Scientist: What surface does this nanobody cover on its target, a YbaB/EbfC family DNA-binding protein from Microbacteriaceae? Here are the sequences.

Target: MFTDADEAIARVEDDVRRAQGRAQRMSRLQEAAAAARGVGRGREVVVQVDQTGELVDLRIADAALSRGGAGVARLVLESMRMARTDLRRNLLAAASEILGDDDPVLGGLRAQLEADATAR

Starting nanobody: QVKLQESGGGLVQPGESLTLSCAVSVRVSLILESGWYRQAPGKQREMVASIDAVGSTTYLDSVKGRFTVSRDNTKNTVKLQMNSLKPEDTAIYYCNALIFLGINLGQYWGQGTQVTVSS

Modelled complex:
């Protein structure tokens, strides 16, 4: 009894999602991309980047300071790379959720994200 | 800044053809998907045709076989060839593109071009 109602609700939700226009799904993706963040968690250092890959938060634990300036610098740089990788992963995950895993836009987006990362 | 500008609209007779062009201010290779939408008075805007980064196309059922969407990388344009036009095709036609620029992902629209099919 309740299983039949649950299946009907799930089917309606799938039908609504399929009925969303392509432009509406693109707008949802644009919004998700604008809100995207990346976090890089190195040893004793945490970095957060915004949707453009720019640093917006940096936390350095006091324990990291014993490594000296060069050591801390290496941890920060490593954490930045991790944060930007996390950002790209989060954007691709949002695109997959909104468009579906088989959508060719995912391939194009992945290629552009890799090209952008190399240029930076 | 990204700009899309349509051209090629006009008044034609049923059965005639038109080619719409959309000039894109960034390299067409940065476009993840582009295409054409239309809106008739009092109706919702609807997707007519789209083309993705690898050239795969999708069409509204009522225009399949009559309309062809394509990209011209040399002229940096997206085109819509419209054959066998019918009065039902009368609408403002809009160019649309999803473009990725340095992690910024945006959807852009042109101002639209009028297509009128009359007897």
């Amino acid at each position: 009894m309740f299983t039949d109602a649950d299946e009907a609700i799930a089917r309606v939700e799938d039908d609504v999602r399929r009925a969303q226009g392509r432009a509406q799904r693109m707008s949802r993706l644009q919004e998700a991309a604008a809100a995207a963040r990346g976090v890089g968690r190195g040893r004793e250092v945490v970095v957060q980047v915004d949707q453009t890959g720019e640093l917006v938060d940096l936390r350095i634990a006091d324990a990291a300071l014993s490594r000296g300036g060069a050591g801390v610098a290496r941890l920060v740089l490593e954490s930045m790379r991790m944060a930007r990788t996390d950002l790209r992963r989060n954007l691709l995950a949002a695109a997959s959720e909104i468009l579906g895993d088989d959508d060719p836009v995912l391939g194009g987006l992945r290629a552009q994200l890799e090209a952008d990362a190399t240029a930076r | 800044q990204v700009k899309l500008q349509e051209s090629g609209g006009g008044l034609v007779q049923p059965g005639e053809s038109l080619t719409l062009s959309c000039a894109v201010s960034v390299r067409v290779s940065l476009i993840l998907e582009s295409g054409w939408y239309r809106q008739a008075p009092g109706k919702q805007r609807e997707m007519v045709a789209s083309i993705d980064a690898v050239g795969s196309t999708t069409y509204l059922d009522s225009v399949k076989g009559r309309f062809t969407v394509s990209r011209d990388n040399t002229k940096n344009t997206v085109k819509l060839q419209m054959n066998s036009l019918k009065p039902e095709d009368t609408a403002i036609y809009y160019c649309n593109a999803l473009i990725f620029l340095g992690i910024n992902l945006g959807q852009y629209w042109g101002q639209g071009t009028q297509v009128t099919v009359s007897s």

Colleague: A mostly helical surface, spanning target R22 to A33 and P104 to L113, plus a loop around T52. Numbering runs sequentially along each chain, with no antibody scheme. All structures and binding outcomes here are computed, and none has experimental support.

Scientist: The starting design is our baseline. Might S29K with L32R, both in CDR1, be expected to bind more poorly?

Colleague: Yes, much poorer binding is expected. Binder S29 has a backbone hydrogen bond with target Q112, and L32 lies against target V105, G108, L109 and Q112. The variant finds no reliable pose. A charged arginine may suit that largely nonpolar patch badly, though the mutations aren't separated.

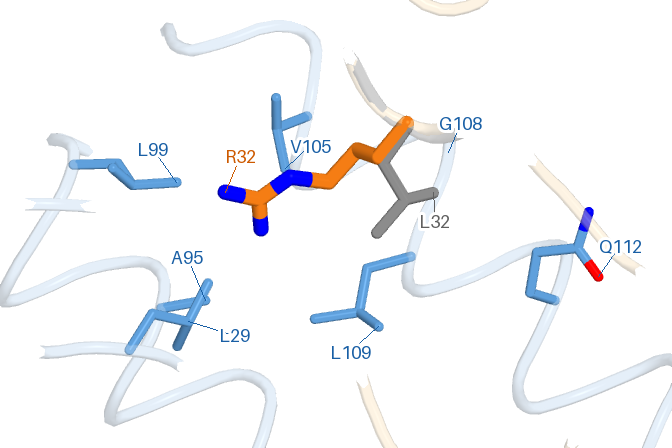
L32R overlaid on the baseline pose near target V105, L109 and Q112, with the old side chain gray, the new orange and the target blue. Only one of the repeated predictions is pictured each time, with dashes for its possible hydrogen bonds; only those that persist from model to model count as bonds in the text.

Scientist: Is a design with E33M, L98R and L105M predicted to bind more strongly?

Colleague: No, it appears to bind far more weakly, with no dependable placement. In CDR1, E33 forms a salt bridge with target R22; in CDR3, L98 touches target M26, and L105 meets target L29 and A33. Removing a charge pair and adding a charge at a greasy contact could both hurt.

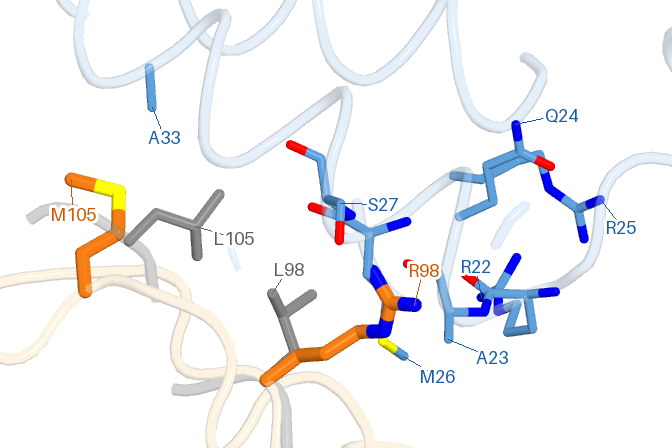
L98R and L105M overlaid on the baseline pose near target R22, M26 and A33.

Scientist: How does L30F in CDR1 affect affinity?

Colleague: Predicted affinity decreases. Both leucine and phenylalanine only graze target Q112, so the ring adds little. Binder Q107 also stops resting against target A23, but the contacts offer no clear cause.

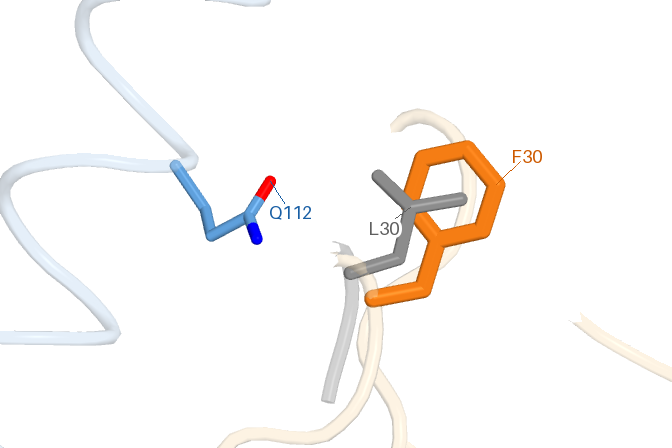
L30F beside target Q112.

Scientist: Might L32F with I103L bind more poorly?

Colleague: Yes, it should bind much more poorly. In the baseline, L32 fits against the target helix around G108, and I103 in CDR3 touches target T52. The variant has no trustworthy pose. The ring may be too bulky, but either mutation could be responsible.

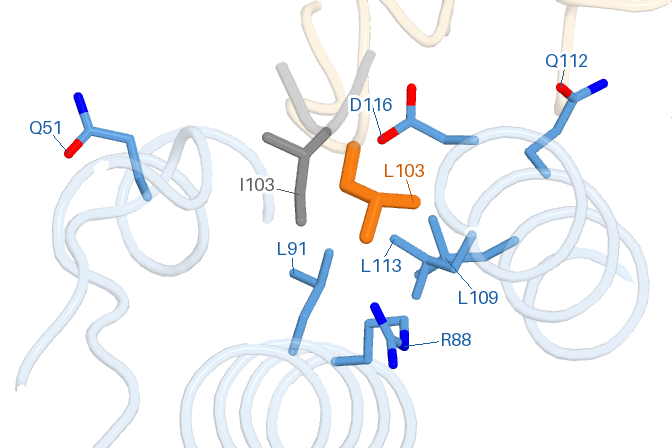
I103L overlaid on the baseline pose near target Q51, L113 and D116.

Scientist: Is A53H with I103L predicted to bind more strongly?

Colleague: Yes, it appears to, and both mutations enter the baseline. In CDR2, A53 has no lasting contact, whereas histidine reaches target G108 and hydrogen bonds to its backbone, which glycine leaves accessible. Binder L103 keeps target T52 and adds D116. Binder E33 also loses an unfavorable proximity to target D103. The credit can't be divided, but L32F now looks the likelier problem in the previous design.

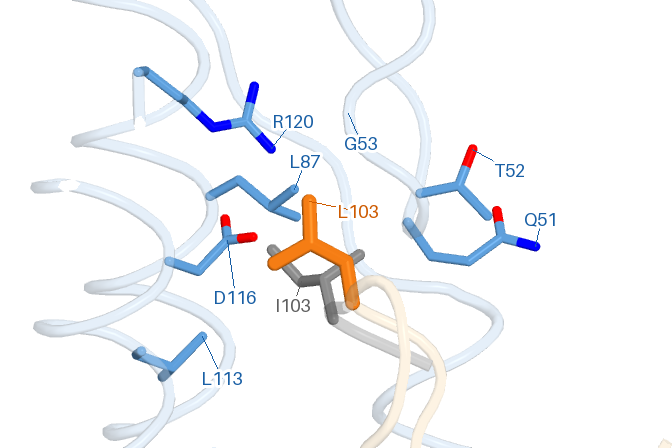
I103L near target T52, L113 and D116.

Scientist: What does E33Q do to affinity?

Colleague: Predicted affinity falls sharply. Binder E33 pairs with target R22 and touches V105; with glutamine, no convincing pose emerges. The two side chains are nearly the same shape, which suggests that the negative charge is what matters.

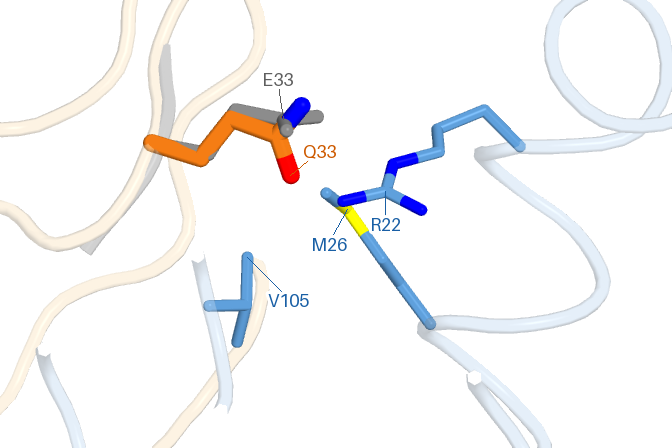
E33Q overlaid on the baseline pose near target R22, M26 and V105.

Scientist: Would you expect poorer binding from L30H, L103Y and Q107M together?

Colleague: Yes, far poorer binding is predicted. Binder position 30 still just brushes target Q112, and Y103 keeps its contacts while adding a hydrogen bond to target R120. In CDR3, methionine at 107 loses glutamine's hydrogen bonds to target S27 and the A23 backbone, and framework W109 leaves target A23. Those losses may contribute, but no mutation is isolated.

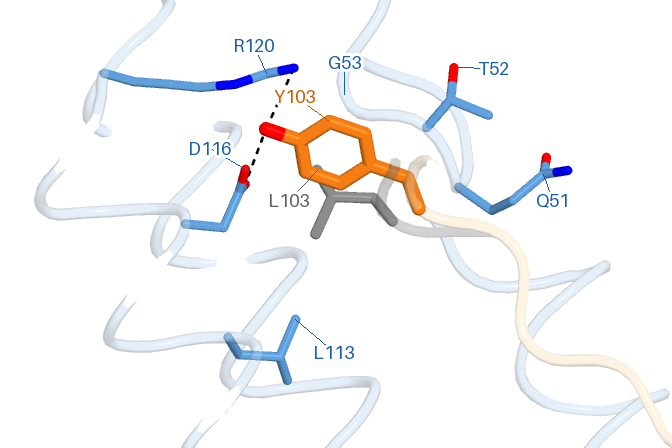
L103Y near target T52, D116 and R120.

Scientist: Is T58I in CDR2 predicted to strengthen binding?

Colleague: No, binding appears much weaker. Threonine has no persistent target contact, while isoleucine meets target R18, and binder L98 loses target V105. That hardly explains so large a drop.

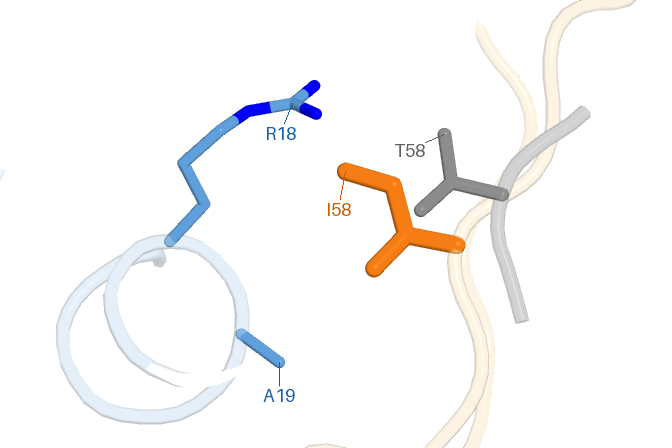
T58I beside target R18 and A19.

Scientist: Evaluate the effect of L98P on affinity.

Colleague: Modelled affinity drops steeply. Binder L98 sits against target M26 and V105, and the proline variant cannot be placed reliably. Proline has less reach and lacks a backbone NH, so it may both leave a gap and distort the base of CDR3.

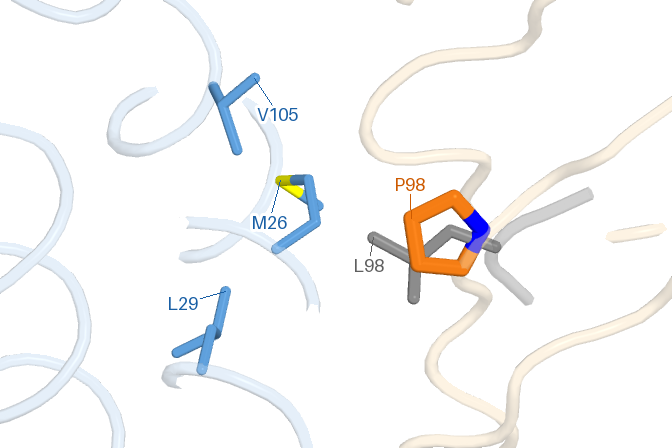
L98P near target M26, L29 and V105.

Scientist: Might L98Y with L105S bind more poorly?

Colleague: Yes, much poorer binding is expected, with no settled pose. Tyrosine may crowd the space by target M26 and V105, while serine cannot supply leucine's nonpolar cover over target L29 and A33. Either could be enough.

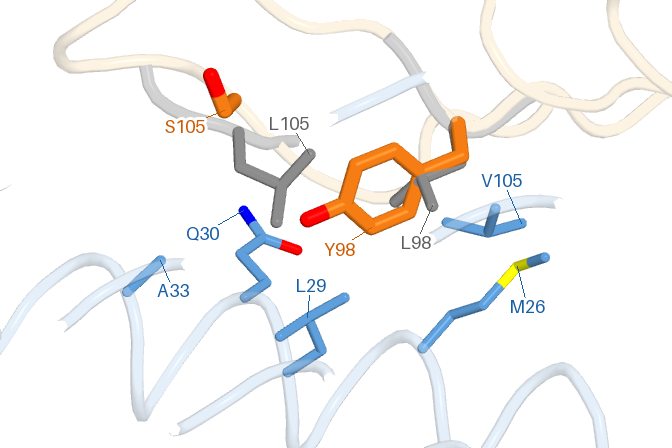
L98Y and L105S overlaid on the baseline pose near target M26, L29, A33 and V105.

Scientist: Is L32R with D52G predicted to bind more strongly?

Colleague: No, it appears far weaker, and its placement is uncertain. Glycine removes the CDR2 side chain touching target P104, and arginine replaces the leucine against target V105, G108 and L109. Both designs containing L32R fare badly, which casts suspicion on it without isolating it.

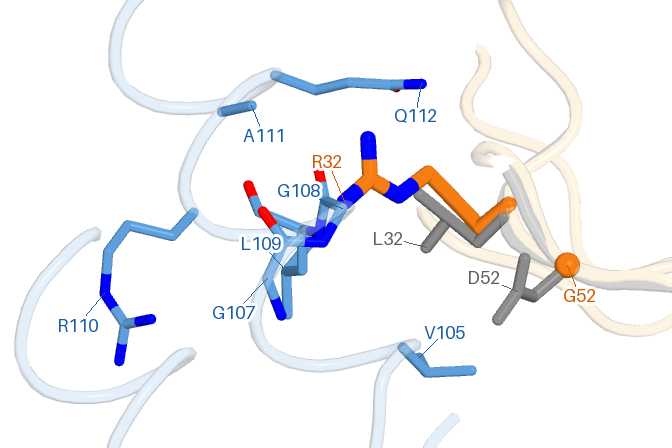
L32R and D52G overlaid on the baseline pose near target V105, G108 and L109.

Scientist: How do L30F, F100L and Q107L together affect affinity?

Colleague: Predicted affinity increases, and all three join the baseline. In CDR3, L100 keeps phenylalanine's partners, target L109, Q112 and L113. Binder L107 gives up hydrogen bonds to target A23 and S27 but lies against M26 and Q30, retaining the backbone bond to Q30. Binder L98 gains target L29, and L103 gains target R84 and L87, although binder S29 and Y37 lose hydrogen bonds.

Binder F30 still only skims target Q112. Since L30F alone scores below its own baseline, I suspect the leucines let CDR3 seat better. Evidently those glutamine side-chain bonds are dispensable here.

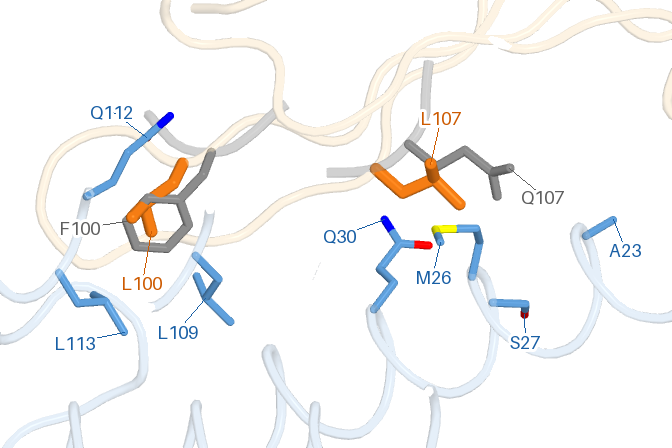
F100L and Q107L near target M26, Q30, L109 and L113.

Scientist: Might L103H with L105M be expected to bind more poorly?

Colleague: Yes, it should be far poorer. Binder L103 nestles against target T52, R84, L87 and R88, whereas histidine makes only glancing contacts. Binder M105 retains target L29, A33 and L109 but loses the backbone hydrogen bond to Q51. The polar ring may fit this recess poorly, though methionine could share the blame.

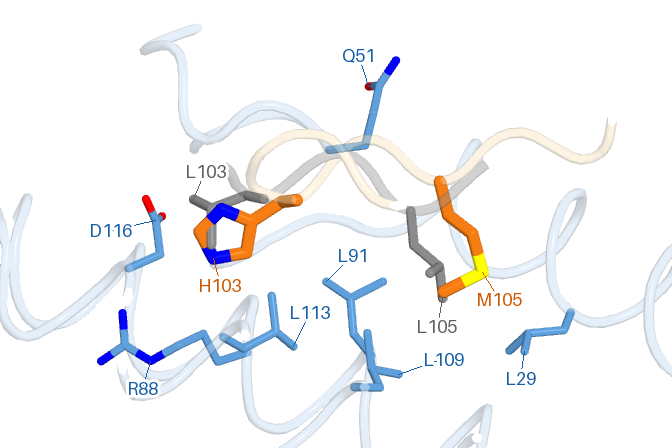
L103H and L105M near target L29, Q51, R88 and L91.

Scientist: Is E33R predicted to bind more strongly?

Colleague: No, it appears to bind much more weakly. The salt bridge to target R22 disappears, arginine finds no stable partner, and the binder shifts. Repulsion from R22 is plausible, but the E33Q result suggests that losing the acid is damaging enough.

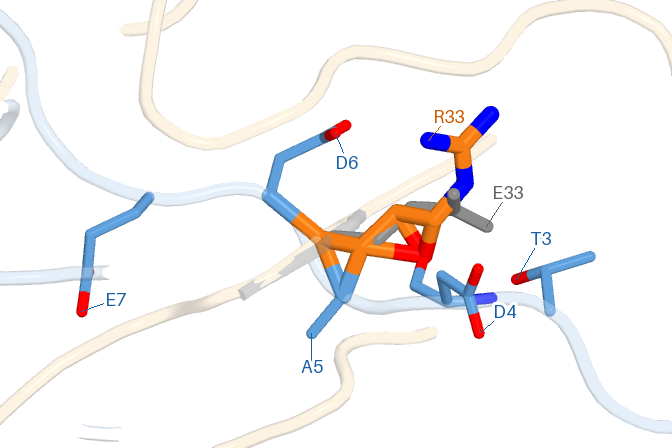
E33R, with the old binder overlaid on the new pose, near target D4, D6 and E7.

Scientist: What is the effect of F30S with H53S on affinity?

Colleague: None is discernible in the prediction, so the baseline stays. Binder S30 gains a backbone hydrogen bond with target Q112, while S53 trades histidine's contact with target P104 and G108 for a faint touch on G108. The changes may offset each other, or both may be minor.

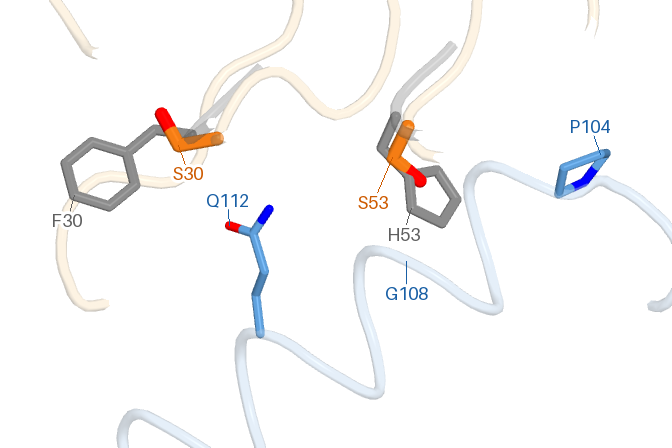
F30S and H53S near target P104, G108 and Q112.

Scientist: Might H53D alone bind more poorly?

Colleague: No, binding should be similar, and histidine is retained. Aspartate leaves target P104 and scarcely reaches G108. That suggests the histidine's contacts contribute little in this baseline, however attractive they look.

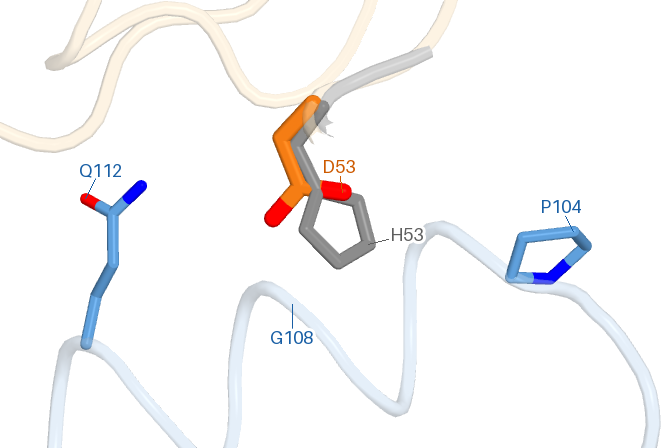
H53D near target P104, G108 and Q112.

Scientist: Is L32Q predicted to bind more strongly?

Colleague: No, it appears comparable, so leucine stays. Binder L32 contacts target G108, L109 and Q112. Glutamine keeps L109 and hydrogen bonds to its backbone and to Q112, though binder N104 loses its bond to target Q51. The new bonds may compensate for lost packing, so this position needn't be strictly hydrophobic.

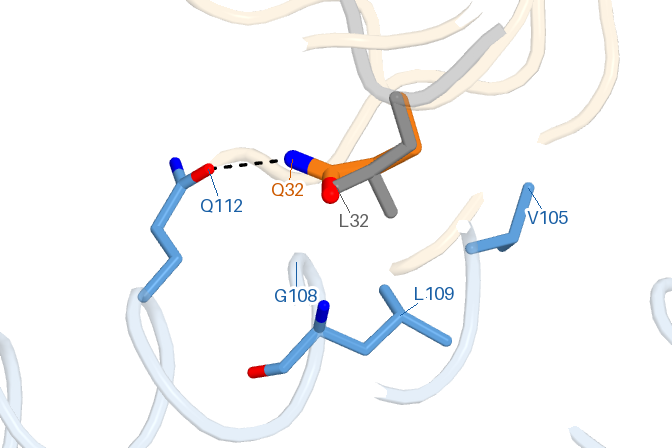
L32Q near target G108, L109 and Q112.

Scientist: How does L98A affect affinity?

Colleague: Computed affinity decreases greatly. Leucine covers target M26 and L29, while alanine hardly reaches M26. Binder E33 also comes near the like-charged target D103. Together with L98P, this suggests the position needs enough nonpolar bulk to fill the space.

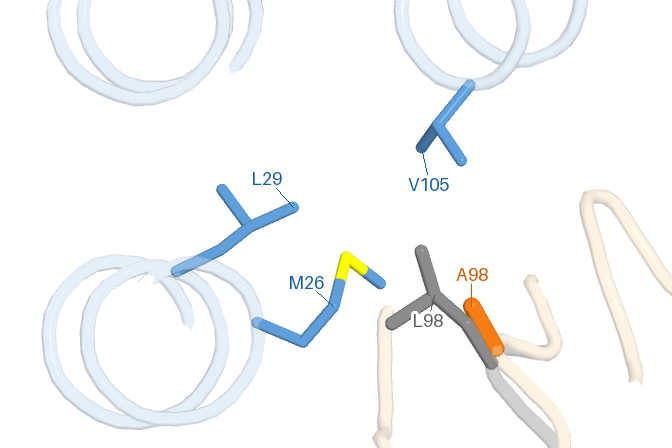
L98A near target M26, L29 and V105.

Scientist: Might F30M be expected to bind more poorly?

Colleague: No, it should bind better, and it becomes the baseline. Where phenylalanine only brushes target Q112, M30 makes a backbone hydrogen bond to it. Binder E33 swaps target V105 for M26 and framework M47 gains target A23, while binder L98 loses M26 and D52 nears the like-charged target D103. The serine design has a backbone bond to Q112 too, without a gain, so that bond alone may not explain the result.

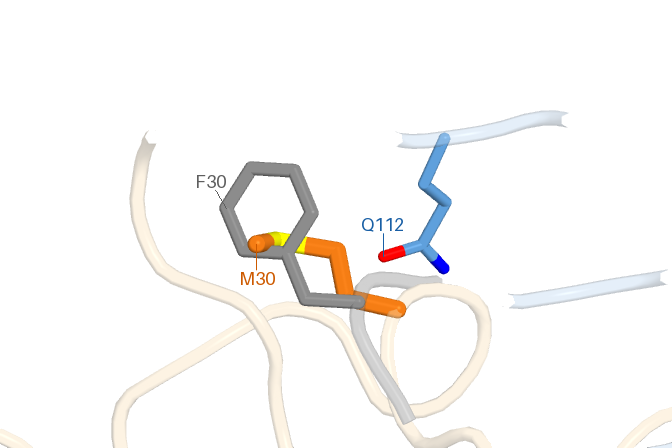
F30M beside target Q112.

Scientist: Which design comes out best overall?

Colleague: That one, carrying L30M, A53H, F100L, I103L and Q107L relative to the start. It is predicted to bind far better than the starting nanobody, with a confidently modelled interface.

Final sequence: QVKLQESGGGLVQPGESLTLSCAVSVRVSMILESGWYRQAPGKQREMVASIDHVGSTTYLDSVKGRFTVSRDNTKNTVKLQMNSLKPEDTAIYYCNALILLGLNLGLYWGQGTQVTVSS

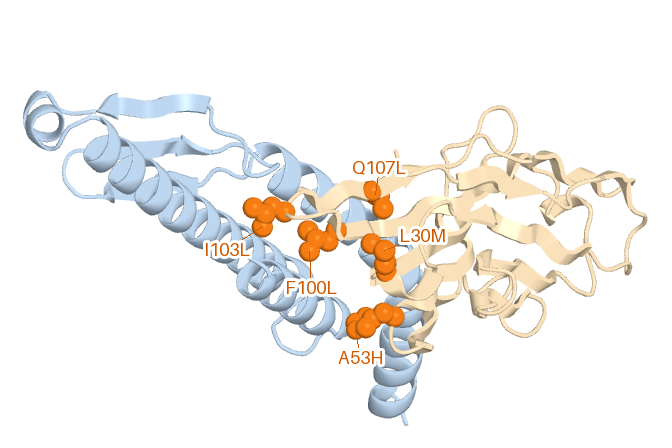
The whole final complex, with the target pale blue, the binder pale orange and side chains differing from the start as orange spheres.

Scientist: So what does this target want from a binder?

Colleague: The predictions favor an acid at binder position 33 to pair with target R22, and a row of leucines in CDR3. Binder L98 meets target L29, L100 meets L109 and L113, L103 meets L87 and its neighboring arginines, L105 meets L29, A33 and L91, and L107 meets M26 and Q30. Support is strongest for E33 and L98, where mutations are made singly.

At binder position 32, leucine or glutamine suits the helix around target L109. Methionine is favored at 30, while 53 tolerates histidine, serine or aspartate.

The predictions argue against neutralizing or reversing E33, putting alanine or proline at 98, or putting isoleucine at 58. With less certainty, because other mutations accompany them, they also disfavor arginine or aromatic rings at 32 and 98, polar rings at 103, and serine or methionine at 105.